Substitutions in a minibinder against a DUF302 domain-containing protein

The target is a DUF302 domain-containing protein: MSEDPLKKLSDLASEAHTRIQQVHQHINPVVGVRRGMRDIGIPADAMTIDCLRTRRRIVLVLHDEDPGVLLYQFSTIDEDIGLDFQRMAMADVNVATLFSWMEDYFSDEAPDSPIH

The starting minibinder is: MKLSEMTDEELYEYGFDNATEIISGEIKKDGEEVKAFNLEEDGEKLSIFYSKKYGASIEEGWYTKESFLEYLEKLN

Folding the sequences together gives this model.
Amino acid sequence: MSEDPLKKLSDLASEAHTRIQQVHQHINPVVGVRRGMRDIGIPADAMTIDCLRTRRRIVLVLHDEDPGVLLYQFSTIDEDIGLDFQRMAMADVNVATLFSWMEDYFSDEAPDSPIH
Amino acid sequence: MKLSEMTDEELYEYGFDNATEIISGEIKKDGEEVKAFNLEEDGEKLSIFYSKKYGASIEEGWYTKESFLEYLEKLN
């Protein structure tokens, strides 16, 4: 019984969350999964990984008609989801994938400015 | 079958199959990951909380990302 891809993605996100906390305590993302697009006839589930500190969001979409593909986008909590989704194979998605996205996108981007 | 009659494992699986939103966070005190599964049952909003260490519980209403994190902060 192959795993539900949403459950797989959720499990990967959980493991990445544990690892990011061990290395970067200030990166404490909140993962949300939503199925509401199905109410308007879009056969897809969405996951959001939110950093409330930076207000940055990673959007992940699993579309039933495109099995084995992950759609993803780097966005912010304050914006509507855009149309610029990138694609990758779900078989290539692992804990290191999500960990590096969280580390890269949720880091403090304010450079340690030499200016006062 | 009623949610109150389900085992922790059954609630975990039910949550993934039926939640409209799944929220994950950690209890800072011991690093335990907790999931909240926001779902509707017969028009009523419920949350299932699950952790490997503490098992499952059923709460009335839904949690937001912010209220869930605030709840976890109070457990420290």

Every structure and every effect on binding described here is a computational prediction, not a measurement.

1. The substitution I23→A, in the binder's first strand, is predicted to impair binding. The starting design has no reliable placement on the target, so no contact can be blamed. Isoleucine suits a β-strand better than alanine does, and the cost may lie in the binder's own fold. The starting design remains the baseline.

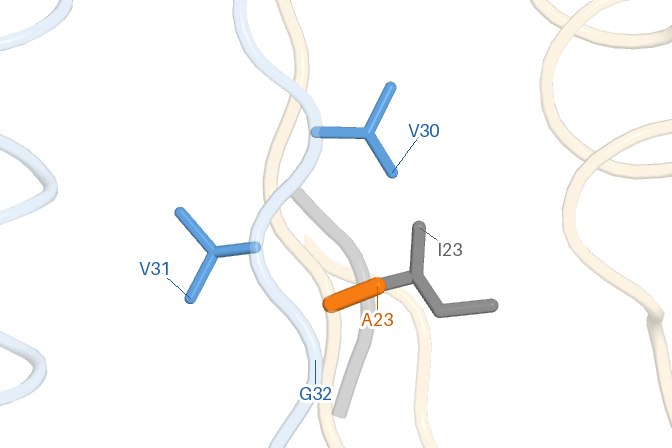
I23→A, with the old side chain in gray, the new one in orange and target residues V30, V31 and G32 in blue. Only one of the repeated predictions is pictured each time, with dashes for its possible hydrogen bonds; a bond that most other predictions lack is treated as absent in the text.

2. A19→I, in the loop leading into that strand, is disfavored by the calculation. A methyl group gives way to a bulky, branched side chain, but neither version docks with any certainty, so contacts cannot explain the result.

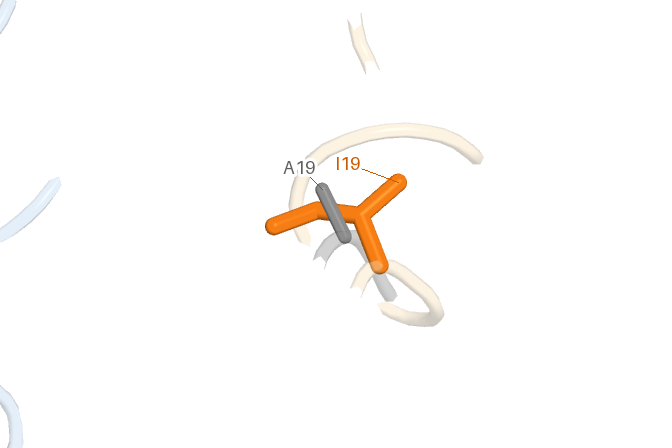
A19→I, with no target residue near enough to be drawn.

3. With T20→W in the first strand, predicted binding is about the same. The large indole ring offers far more nonpolar surface than threonine, yet the binder's position on the target stays unresolved.

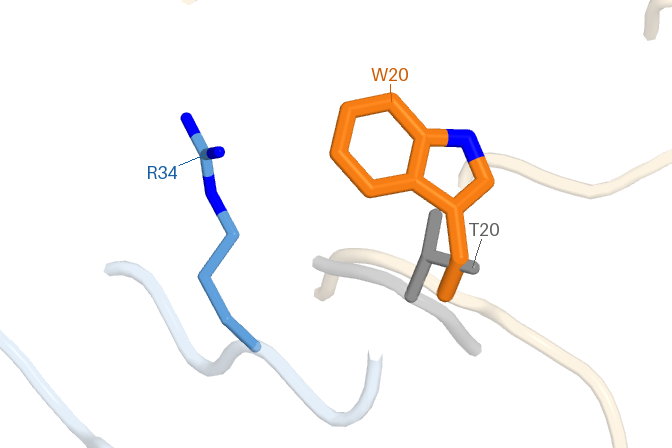
T20→W beside target residue R34.

4. K65→A, in the second helix, has no appreciable predicted effect. It removes a positive charge and most of a long side chain. Without a settled complex, this says little about what the position could do in a formed interface.

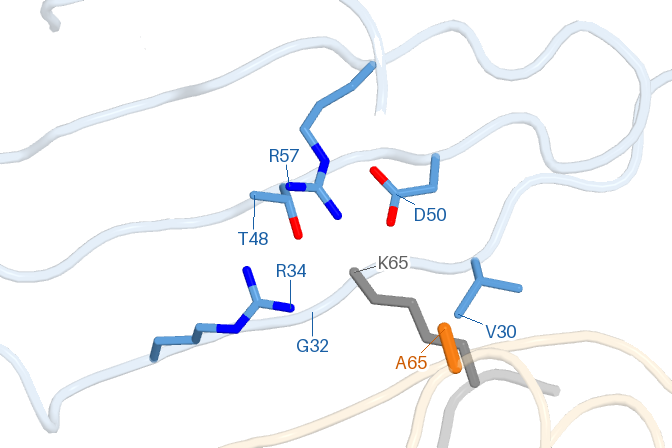
K65→A with target residues V30, G32, R34, T48, D50 and R57.

5. The calculation is indifferent to I22→A in the first strand, and the binding mode remains uncertain. Neighboring side chains in a strand point to opposite faces, which may be why the same truncation fares differently at binder positions 22 and 23.

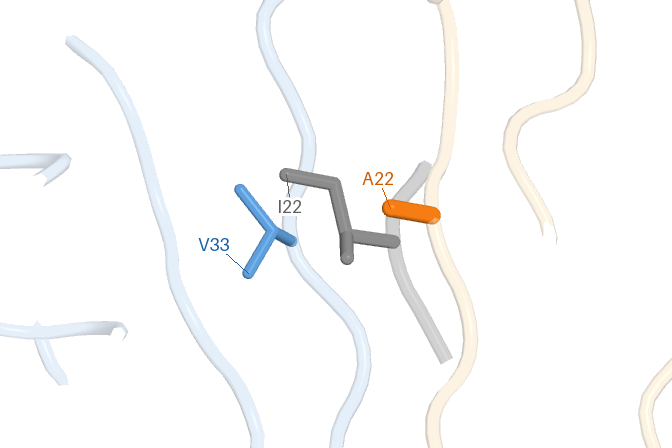
I22→A beside target residue V33.

6. Y12→I, in the first helix, is expected to bind much as the baseline does. Exchanging the phenol ring for an aliphatic group still leaves no dependable interface to interpret.

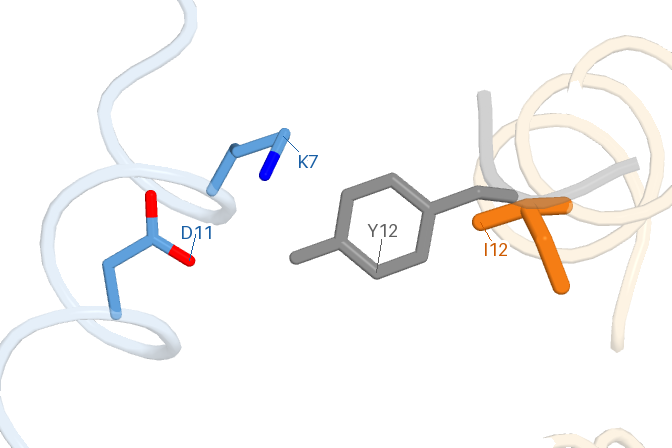
Y12→I with target residues K7 and D11.

7. For A19→Q, the predicted effect is negative, again without a trustworthy arrangement of the two chains. Nonpolar isoleucine and polar glutamine both fare worse than alanine, which suggests that this loop prefers a small residue. None of the substitutions so far is carried forward.

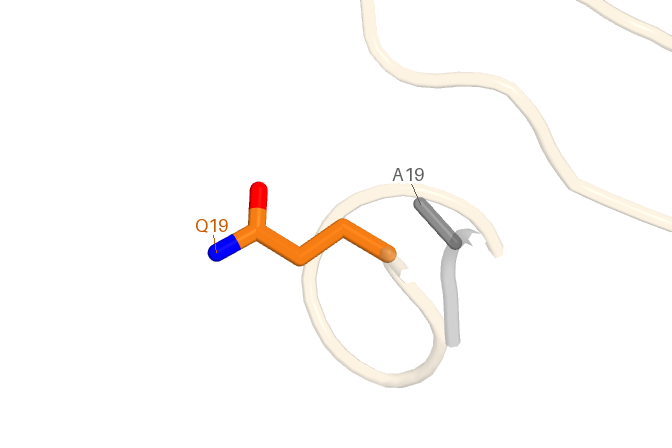
A19→Q, with the old binder laid onto the new pose and no target residue close enough to draw.

8. T20→D is predicted to improve binding and becomes the baseline. The binder now takes a definite position, with the backbone of its D20 hydrogen bonded to the backbone of target R35. That bond does not use the carboxylate, so it does not explain why aspartate helps where tryptophan does not. A short acidic side chain may favor a useful local conformation, or suit the positive charge of target R34 and R35.

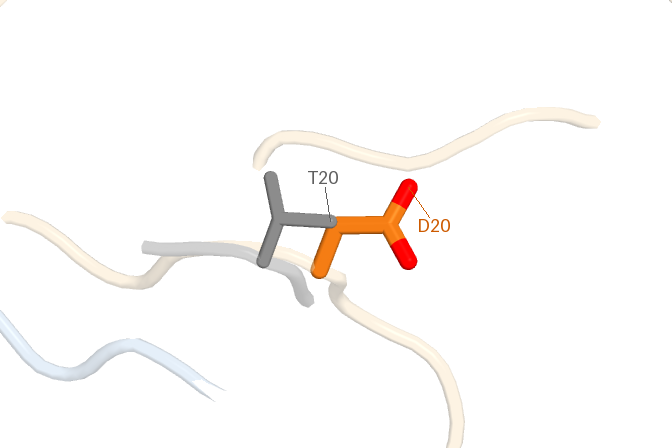
T20→D, shown without target residues because none lies close enough.

9. F16→I, in the first helix, is expected to be a much weaker binder. In the baseline, the F16 ring rests against L6, K7 and S10 on a target helix, while its backbone hydrogen bonds to target R35. With isoleucine, the whole complex becomes uncertain again. A shorter, β-branched side chain probably cannot cover the same surface.

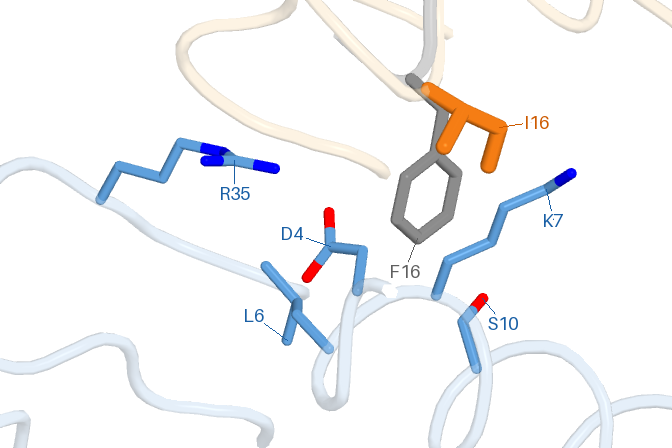
F16→I laid onto the earlier design's pose, with target residues D4, L6, K7, S10 and R35.

10. F16→L is strongly disfavored by the calculation, and the defined binding mode is again lost. Leucine is hydrophobic and sits well in helices, so β-branching alone cannot account for the previous result. The patch around target L6, K7 and S10 seems to need a broad, flat aromatic group. The baseline keeps F16.

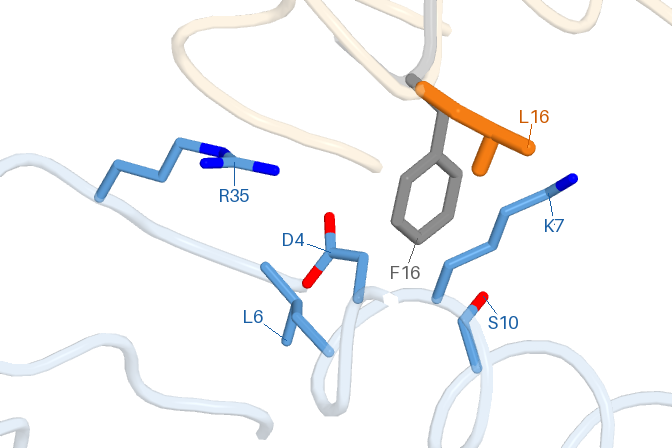
F16→L laid onto the earlier design's pose, with target residues D4, L6, K7, S10 and R35.

11. E26→K, in the first strand, has a large positive predicted effect and joins T20→D in the baseline. Glutamate lies against target H17 and Q21. Lysine runs along target S14, H17 and T18, hydrogen bonding to T18 and to the backbone of S14. Elsewhere, binder K28 meets target N28, while binder F16 and I22 draw away from target S10 and V33, respectively, and binder D20 loses its backbone bond to target R35. The gain may come from a better fit against the target helix, from removing a negative charge, or from both.

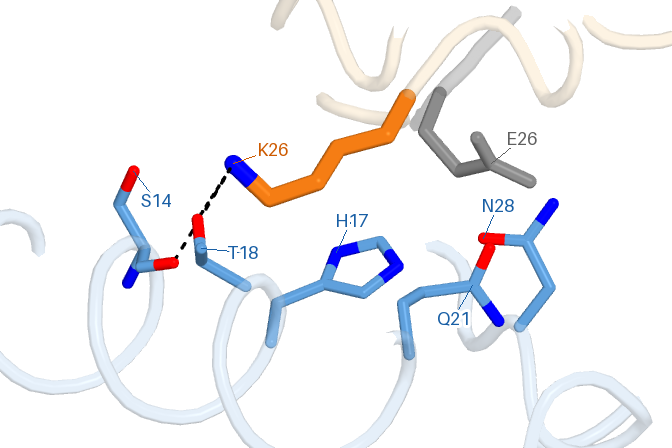
E26→K with target residues S14, H17, T18, Q21 and N28.

12. E33→D, in the second strand, is predicted to impair binding and is not kept. Both acids hydrogen bond to target S14, but binder K28 leaves target N28 and bonds to the backbone of target Q25. Aspartate is one methylene shorter, so holding the same bond may pull the binder into a less favorable position.

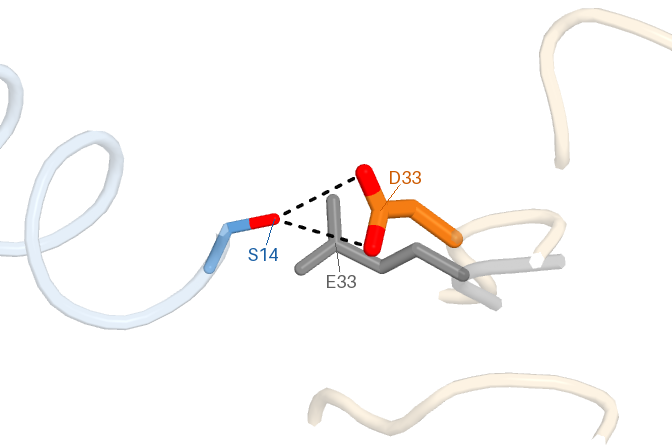
E33→D beside target residue S14.

13. The calculation disfavors D20→E, so aspartate stays. D20 only grazes target V33, R34 and R35. Glutamate restores the backbone bond to target R35 and touches G36, but brings its charge close to target D39. Binder I22 regains target V33 and binder K35 bonds to target S10, whereas contacts of binder E21, K26 and K28 with target R34, S14 and N28, respectively, are reduced. Repulsion and these losses plausibly outweigh the gains.

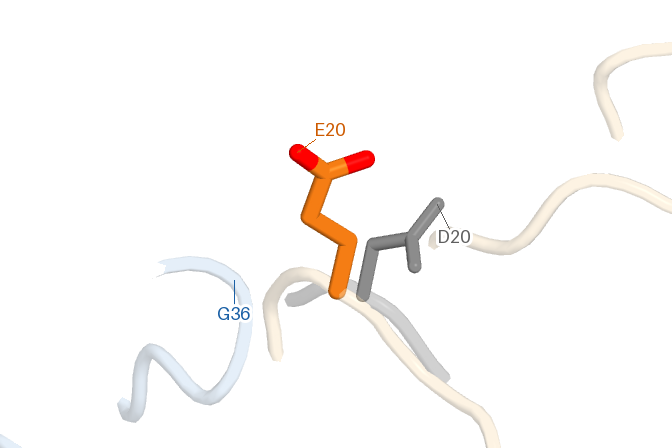
D20→E beside target residue G36.

14. E13→L, in the first helix, leaves predicted binding essentially unchanged and is not adopted. Neither side chain keeps a consistent contact with the target here, so the added hydrophobic surface presumably has nothing to bury itself against.

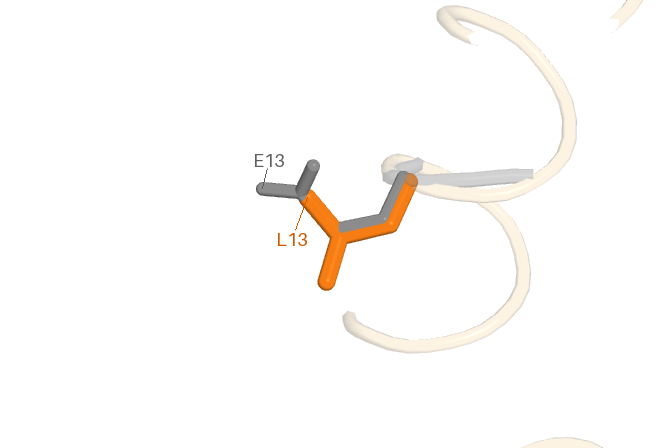
E13→L, with the old binder laid onto the new pose and no target residue within drawing range.

15. K26→F is expected to bind about as well as the baseline, which retains lysine. Phenylalanine gives up the hydrogen bonds to target S14 and T18, but still lies against H17 and T18, and its backbone bonds to target N28. Binder I22 picks up target V33 as binder K28 loses target N28. Lysine's charge and hydrogen bonds therefore look replaceable. What lysine and phenylalanine share, unlike glutamate, is contact with target T18 and the absence of a negative charge.

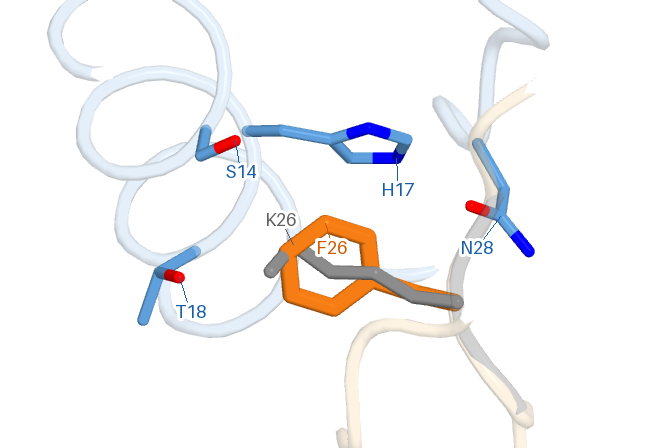
K26→F with target residues S14, H17, T18 and N28.

16. E21→K, in the first strand, is expected to be a weaker binder and is set aside. Glutamate lies against target R34 and forms a salt bridge with it. Lysine keeps the contact but puts two positive charges together, the likely source of the penalty. Binder D20 also nears the like-charged target D39, and binder K26 and K28 lose contacts with the target's S14 backbone and N28. Renewed contacts from binder D20 to the target's R35 backbone, and from binder I22 to target V33, do not compensate.

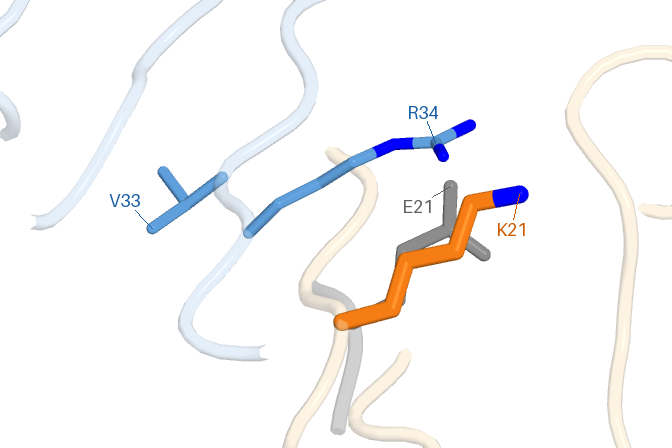
E21→K with target residues V33 and R34.

17. For K65→D, the predicted effect is neutral, and lysine is retained. Lysine forms a salt bridge with target D50 and a hydrogen bond with T48, but sits near the positive R57. Aspartate instead pairs with target R34 and R57 while sitting near the negative D50, and both side chains touch target V30. This patch of mixed charge seems to offer either sign a similar balance of attraction and repulsion. Elsewhere, binder D20 regains its backbone bond to target R35 and approaches D39, while binder K26 loses its bond to the target's S14 backbone.

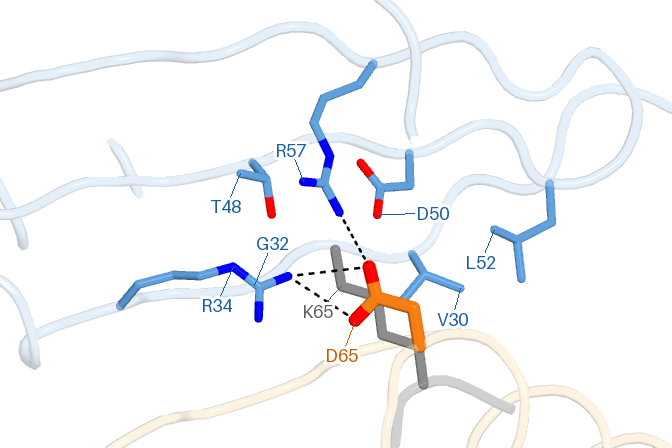
K65→D with target residues V30, G32, R34, T48, D50, L52 and R57.

18. F16→W is favored by the calculation and is carried forward. In the current baseline, the only steady contact of F16 is its backbone hydrogen bond to target R35. Tryptophan keeps that bond and also settles against target L6, K7 and S10. In addition, binder I22 meets target V33 and binder K35 hydrogen bonds to target S10. Together with the isoleucine and leucine results, this suggests that the site rewards a large aromatic surface.

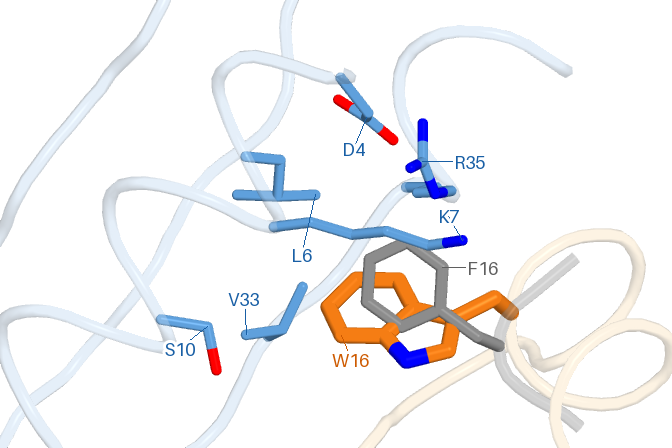
F16→W with target residues D4, L6, K7, S10, V33 and R35.

The best design overall is F16→W/T20→D/E26→K, which has a confidently modelled interface and is predicted to bind far better than the start: MKLSEMTDEELYEYGWDNADEIISGKIKKDGEEVKAFNLEEDGEKLSIFYSKKYGASIEEGWYTKESFLEYLEKLN

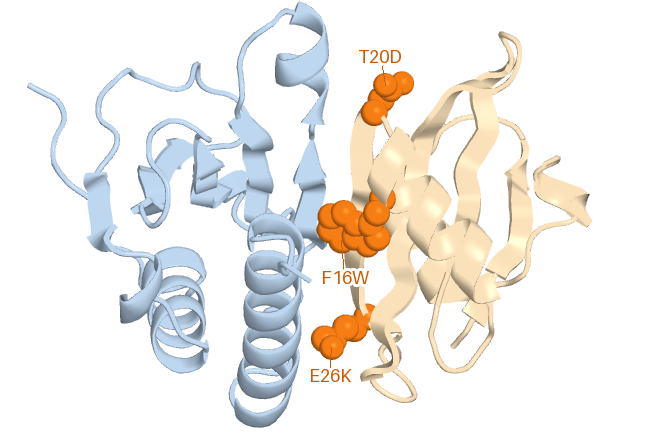
The whole final complex, with the target in pale blue, the binder in pale orange and the side chains that differ from the start as orange spheres.

The predictions favor a binder that pairs its first strand with a target strand and holds the surfaces on either side. In the final model, binder I22 and S24 make backbone hydrogen bonds with target V33 and V31. On the binder's second helix, K65, F68 and L69 cover target V30, while E66 and L69 touch target L52. Of these helix positions, only 65 is varied, and it accepts either charge. Binder E13 forms a salt bridge with target K7, though its value is uncertain because leucine is tolerated there in an earlier baseline.

The clearest side-chain preference is for an aromatic residue at binder position 16, with tryptophan the best of those tried against target L6, K7 and S10. Position 26 is best filled by a side chain that reaches target H17 and T18, whether lysine or phenylalanine. Position 21 favors an acid opposite target R34. Length matters for the other acids, with the shorter aspartate preferred at position 20, near target D39, and the longer glutamate at position 33, reaching target S14.

In the binder, the predictions argue against isoleucine or leucine at 16, glutamate at 20 or 26, a positive charge at 21 and a shortened acid at 33. They also disfavor enlarging A19 or truncating I23, although those results come from designs with no settled binding mode.